The target is the plasmid partitioning protein ParA from Pseudomonas.

Target sequence: MDTFLLSGGNVLVRLEPSAGTIFNRNIFAVSMAGEVLWQIDESSHGTQADKPFMSLYRDENDQVVVGCWNGVTYAVDVENGKIRVIQFDR

Starting minibinder sequence: QLSKKERKKIKSTIDYQEKIVNKYEKIYKNKSFSSSSPGSPLYMRIIAAAAIAILSQAEKEAKGDKELEKKAKKLRKKAKKLKKLFEEIVNQ

This is the structural model for those sequences.
């Protein structure tokens, strides 16, 4: 999923990185006024340089969740784009 | 189906996104890009992607109001095209 609306009206946007480029901080929050509010934190886990977020969804607990290419799953703080680990490699 | 208050809110949302989409279309046509936000291709790609989501929801909420539904749909399609065009520029 590349985009979804938050209950407050802001939008999360995931951009697919171009082949051959490293673009790990590939999720942005945008206000309804068309302003970028924050860019997601980069994952600090794993040894890969190329580890963008590959998924963006709401889990069964209504958390906003991102899956990183390094196999780690994070909850996203929708107010600031900070991430915390909720699951390692499945 | 829509209350007066709901229609006003949806219309305001669509009209605001229309301003953004039309501005971006003009920038693209004139090739008046900036190297820094908010007129950079990356920034406009991000905002166009958000506009698609906002307009898609507005189109859903406007169901039963043909004027708003049609306007939201038309603008969503334009935003989708612009997102692709800006993406092509960013990737060059």
């Amino acid at each position: 999923m590349d985009t979804f609306l938050l209950s407050g009206g802001n939008v999360l946007v995931r951009l697919e990185p171009s082949a051959g480029t490293i673009f790990n901080r590939n999720i942005f929050a945008v206000s309804m006024a068309g302003e970028v509010l924050w860019q997601i934190d980069e994952s600090s886990h794993g040894t890969q340089a190329d580890k963008p977020f590959m998924s963006l969804y709401r889990d069964e607990n209504d958390q906003v969740v991102v899956g990183c290419w390094n196999g780690v799953t994070y909850a996203v703080d929708v107010e600031n784009g900070k991430i915390r680990v909720i699951q390692f490699d499945r | 189906q829509l209350s007066k208050k709901e229609r006003k809110k949806i219309k305001s949302t669509i009209d605001y996104q229309e301003k953004i989409v039309n501005k971006y279309e003009k920038i693209y046509k004139n090739k008046s890009f900036s190297s820094s936000s908010p007129g950079s291709p990356l920034y406009m790609r991000i905002i166009a992607a958000a506009a698609i989501a906002i307009l898609s929801q507005a189109e859903k909420e406007a169901k039963g109001d043909k004027e708003l539904e049609k306007k939201a749909k038309k603008l969503r399609k334009k935003a989708k095209k612009l997102k692709k065009l800006f993406e092509e520029i960013v990737n060059q």

All structures and binding outcomes here are computed predictions, not measurements.

Is A50Q+N91Y harmful or helpful to the complex? In the starting binder, our first template, A50 on helix 2 rests against target V11 and V30, and N91 on helix 3 hydrogen-bonds to target S18. The pair is predicted to be very harmful, leaving no reliable binding arrangement. Glutamine may crowd the two valines, though neither change is tested alone.

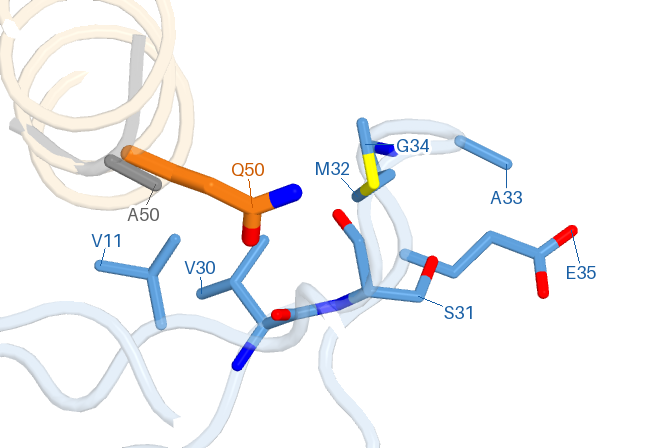
A50Q is overlaid on the template's pose near target V11 and V30, with the old side chain gray, the new one orange and target residues blue. Dashes in these pictures mark polar contacts in a single prediction; the discussion ignores those that don't recur across predictions.

Were the binder to carry D15E+Y16M on helix 1, how would it fare? Its D15 has no lasting target contact, while Y16 leans on target A33 and hydrogen-bonds to that residue's backbone. Likely far worse than the template. The binder cannot be placed with confidence, and losing the tyrosine's contacts is the more obvious suspect.

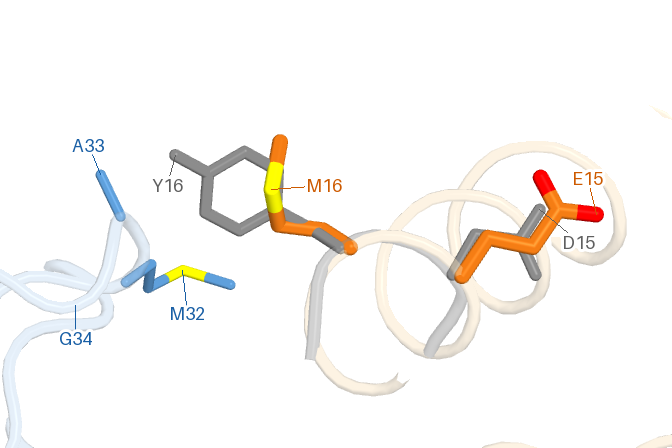
D15E+Y16M is overlaid on the template's pose beside target M32, A33 and G34.

Suppose someone swapped in only Y16M, replacing that same partner of target A33. Would that be an upgrade? No, a large predicted downgrade, again without a dependable placement. This change suffices to do the damage, perhaps because this template relies on a ring and a hydroxyl that methionine lacks.

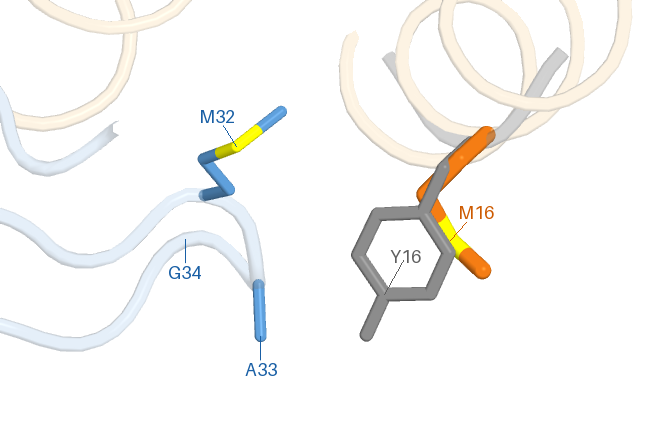
Y16M is overlaid on the template's pose beside target M32, A33 and G34.

Does E88K, at a helix 3 position with no steady hold on the target, harm or help? It is predicted to help, and it joins the template. The lysine makes no steady contact either, so contacts do not explain the gain, though reversing the charge might improve the overall electrostatics.

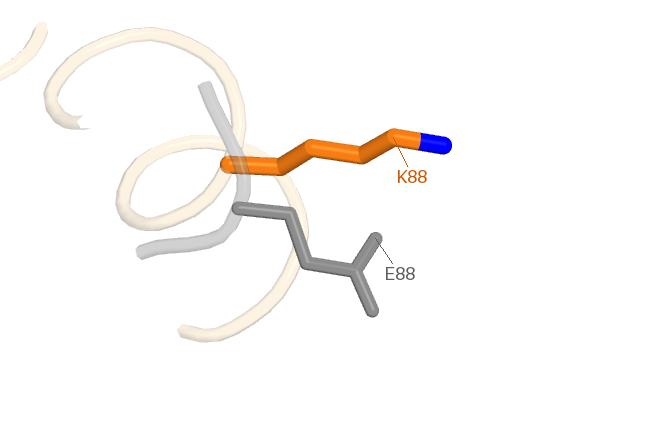
E88K is shown with no target residue near enough to draw.

How would the binder fare with Q57R, where its helix 2 glutamine lies against target L5? Likely far worse than the template. Arginine still reaches L5, so the cost may come from putting a longer, charged side chain beside a nonpolar one.

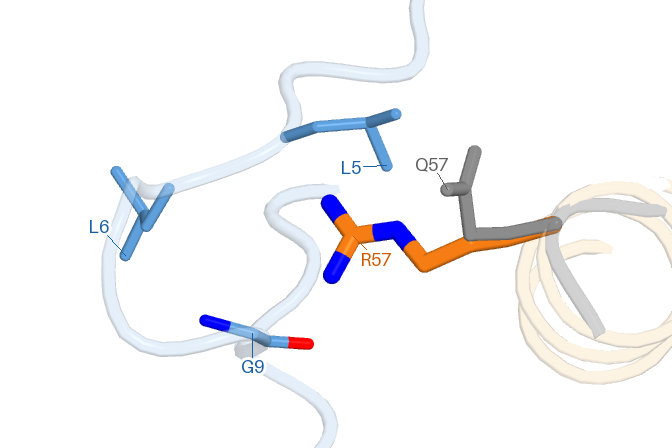
Q57R appears near target L5, L6 and G9, with the old binder overlaid on the new pose.

Would R45Y+I46W be an upgrade, given that these helix 2 residues touch target L15 and F28, respectively? No, a steep computed downgrade, with no trustworthy fit. Two bulky rings may be more than this surface can accommodate, but either change could be responsible.

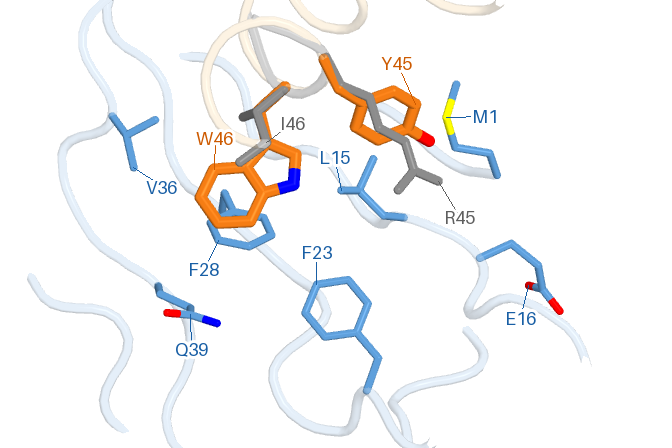
R45Y+I46W is overlaid on the template's pose near target L15, E16 and F28.

Is Q17K harmful or helpful, where the helix 1 glutamine hydrogen-bonds to the backbone of target M32? Very harmful, by prediction, and no convincing complex emerges. Glutamine's neutral amide can both donate and accept hydrogen bonds, and lysine probably cannot reproduce its fit.

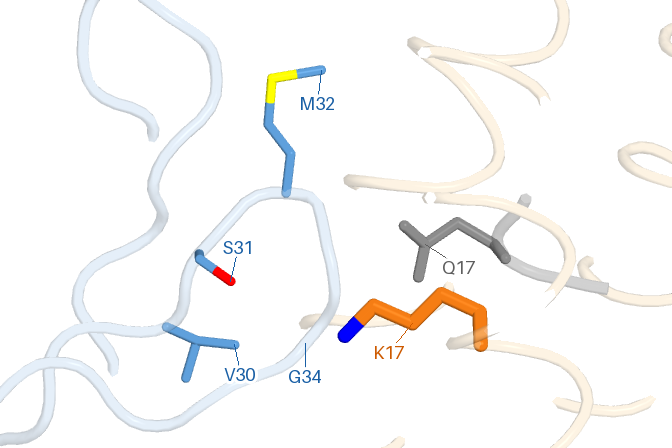
Q17K is shown near target V30, S31, M32 and G34.

Were K83F to replace a helix 3 lysine that has no regular target contact, how would the binder fare? Likely better, and the change is carried forward. The phenylalanine settles against target M1 and L15, plausibly extending the interface by covering their nonpolar side chains.

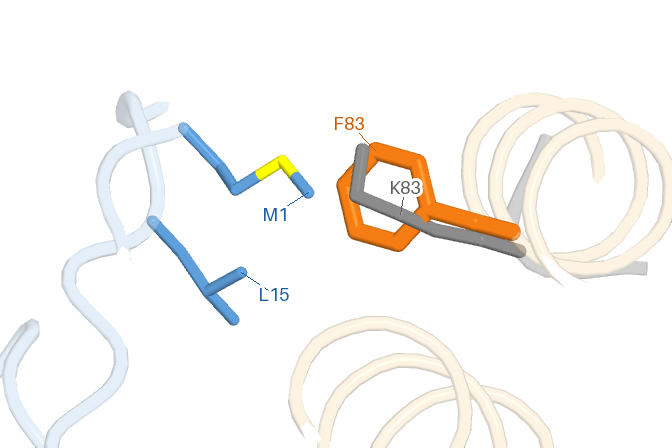
K83F is shown with target M1 and L15.

Suppose this template took Y16M+I47V. Its Y16 touches target A33, and I47 on helix 2 touches target V30, G34 and E35. Would that be an upgrade? Yes, a predicted upgrade, and both changes are kept. Binder M16 meets target M32 and A33, while V47 retains only target G34. Binder T13 and I54 also gain contact with target M32, and binder I20 with target A33, suggesting a closer fit around this loop. Y16M hurt earlier, so its effect seems to depend on context, which now includes K88 and F83 as well as V47.

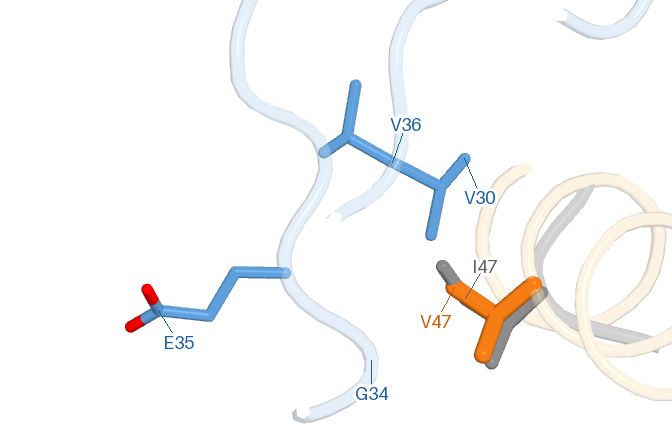
I47V is shown with target V30, G34, E35 and V36.

Does A50L harm or help, in place of the alanine facing target V11 and V30? The modelled harm is large, and the binder has no reliable placement. Leucine suits valines chemically, so its failure alongside that of the glutamine variant points to a shortage of room.

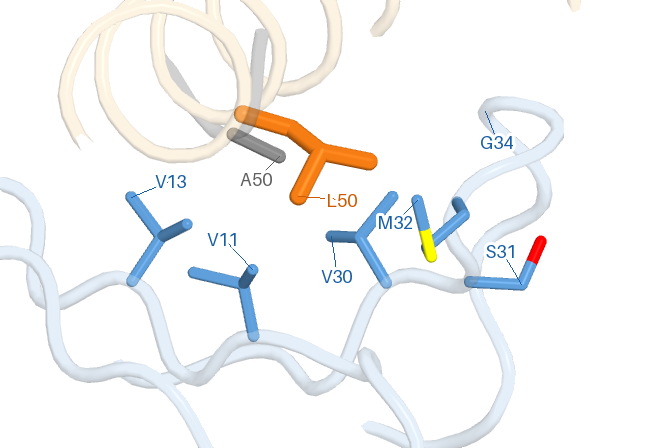
A50L is shown near target V11, V13 and V30.

How would F83Y fare, altering the binder ring that covers target M1 and L15? Likely on par with the template, which keeps F83. Tyrosine holds both contacts, suggesting that the added hydroxyl matters little.

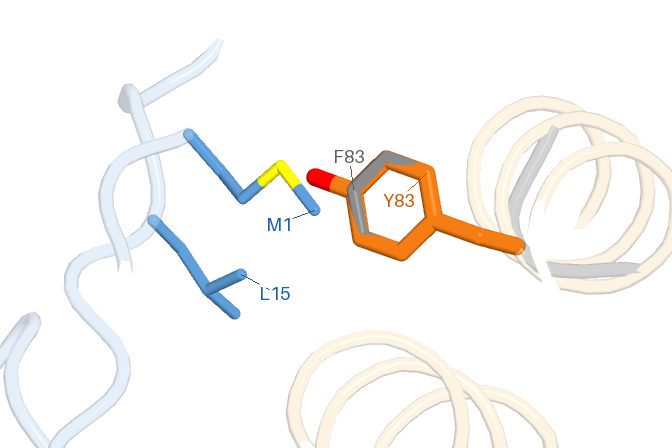
F83Y is shown with target M1 and L15.

Would swapping in M16I+A49F be an upgrade? Binder M16 touches target M32 and A33, and A49 on helix 2 touches target M1 and V13. No, a predicted downgrade. I16 keeps only target M32. F49 spreads across target M1, D2, T3, V13 and L15, but binder R45 and F83 both lose L15. The new ring may displace its neighbours, although the isoleucine could also bear the blame.

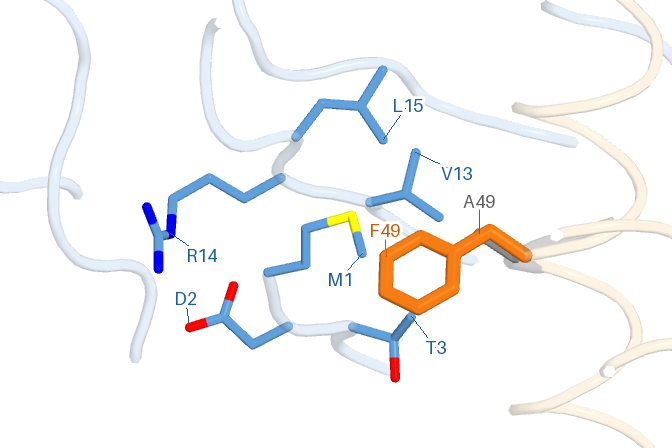
A49F is shown among target M1, D2, T3, V13 and L15.

Is I46V harmful or helpful, shortening the binder side chain that meets target F28? Neither; it is computed to be roughly neutral, and the template stands. Valine touches target V13, L15 and F28, while binder Y43 loses its hydrogen bond to the backbone of target V36. A smaller branched residue apparently serves this nonpolar patch about as well.

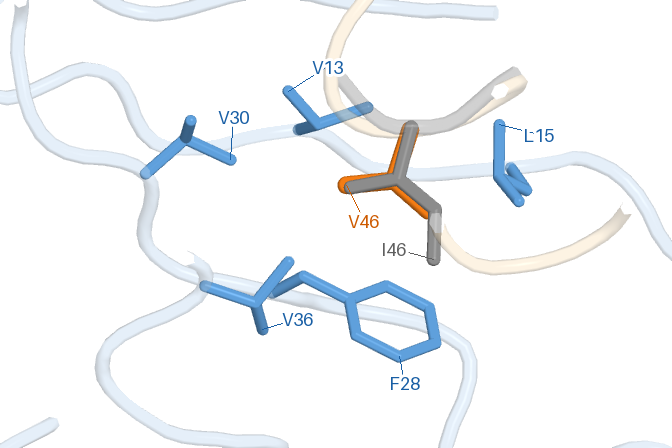
I46V is shown with target V13, L15 and F28.

Were the binder to carry A53Y, where its helix 2 alanine sits against target T3, how would it fare? Likely level with the template, so alanine stays. Tyrosine reaches target F4 and V11. Binder I46 gains target V36 and binder A49 trades target M1 for F4, while binder T13 and R45 let go of target M32 and L15. The gains and losses may simply cancel.

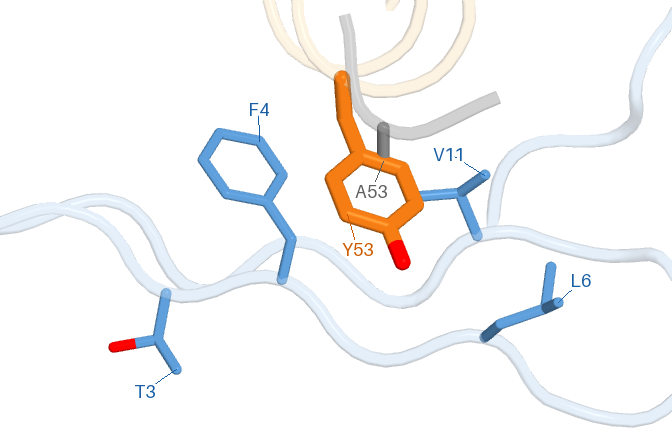
A53Y is shown with target T3, F4, L6 and V11.

Suppose someone made Y43V+F83V. Binder Y43 on helix 2 rests on target V36 and hydrogen-bonds to its backbone, while F83 covers target M1 and L15. Is that an upgrade? No, more of a wash in the prediction, and it is not kept. V43 only grazes target V36, and V83 retains target M1. Binder I46, V47 and A53 pick up target V13, V30 and V11, respectively, as binder R45 and A53 lose target L15 and T3. Closer packing on the target's strands may offset the missing rings.

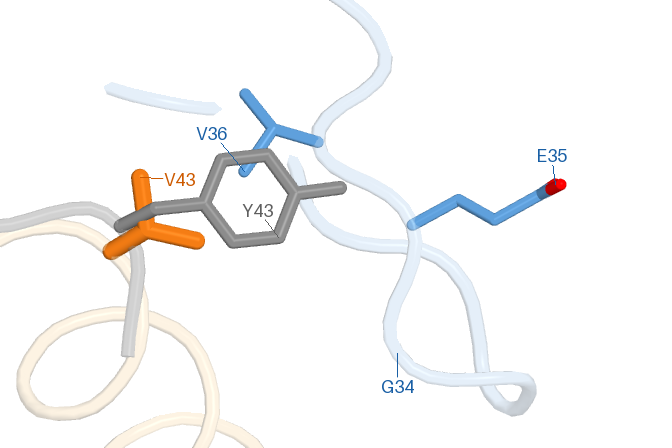
Y43V is shown beside target G34, E35 and V36.

Does R45K+V47I harm or help, with binder R45 currently on target L15 and V47 on target G34? Neither, by prediction, so the template is unchanged. Lysine just brushes L15, which binder F83 also loses, while isoleucine spans target V30, G34 and E35 again. The effects may balance, and binder M16 apparently does not strictly need valine at position 47.

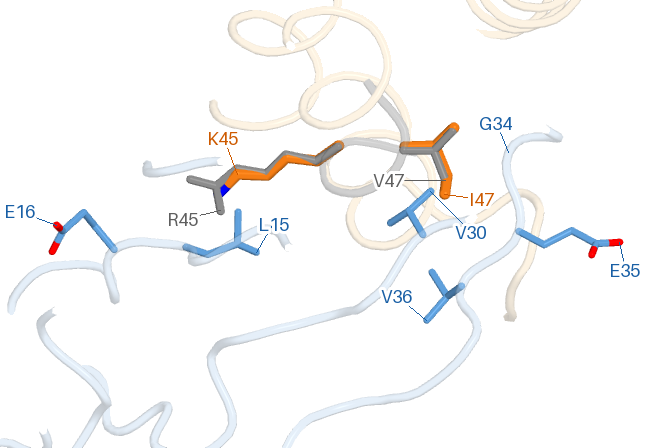
R45K+V47I is shown with target L15, E16, V30, G34 and E35.

How would the binder fare with A50G, removing the methyl group that faces target V11 and V30? Likely about as well as the template, which retains alanine. Glycine only skims target V11, V13 and V30. Binder I46 and V47 gain target V36 and V30, while binder M16 loses target A33. This fits a tight site that tolerates shrinking much better than growth.

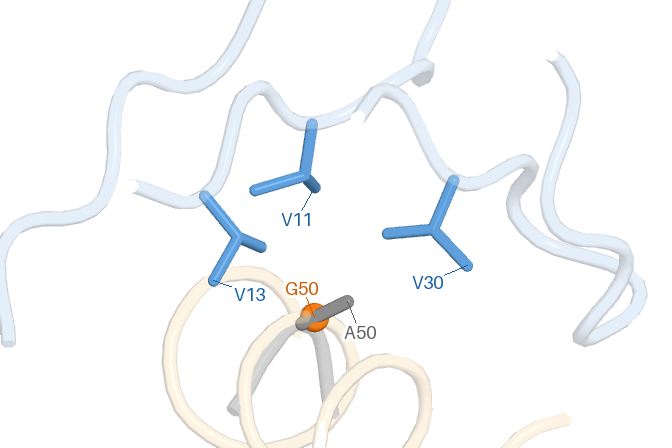
A50G is shown with target V11, V13 and V30.

Would I52W be an upgrade, at a helix 2 position that hardly reaches target M1? No, it is expected to be a wash, and it is not adopted. Tryptophan makes fuller contact with M1, perhaps too near the edge of the interface to matter.

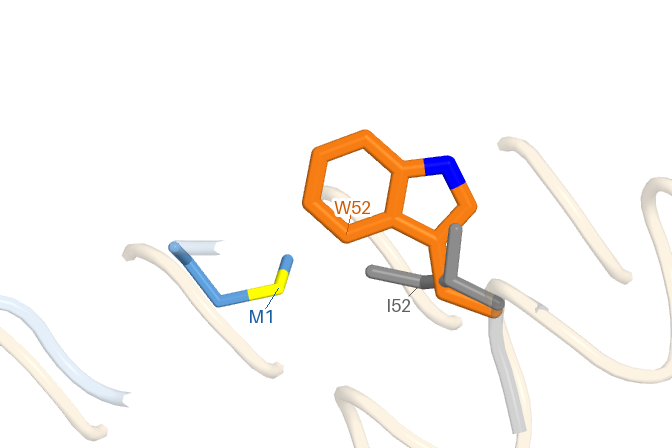
I52W is shown beside target M1.

The best design overall carries Y16M+I47V+K83F+E88K. It is predicted to bind far better than the start, with a confidently modelled interface.

Final sequence: QLSKKERKKIKSTIDMQEKIVNKYEKIYKNKSFSSSSPGSPLYMRIVAAAAIAILSQAEKEAKGDKELEKKAKKLRKKAKKLFKLFEKIVNQ

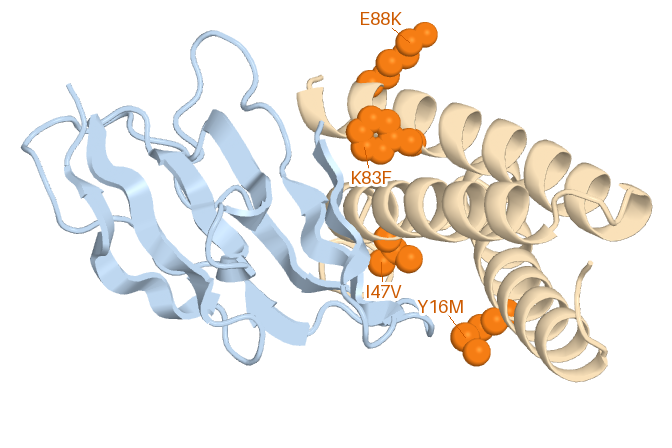
The final complex shows the target in pale blue and the binder in pale orange, with side chains that differ from the start as orange spheres.

What, then, does this target want from a binder? The predictions favor compact nonpolar side chains along helix 2, with A49, A50, A53 and I54 against target T3, V11, V13 and V30. Position 50 should stay as small as alanine or glycine, whereas 53 and 52 accept a ring without benefit. Isoleucine or valine suits position 46, against target F28, and position 47, beside target G34. Binder Y43 and R45 touch target V36 and L15, but each appears replaceable in the pairing tried.

Around that core, the predictions favor glutamine at 17 for the backbone of target M32, and glutamine at 57 against target L5. Position 16 covers target A33, with methionine favored only in the company of the other retained changes. On helix 3, they favor phenylalanine or tyrosine at 83 over target M1 and L15, and lysine over glutamate at 88, while N91 keeps a hydrogen bond to target S18 whose value is not tested alone. They argue against a larger residue at 50, lysine at 17, arginine at 57, and the pairs R45Y+I46W and M16I+A49F.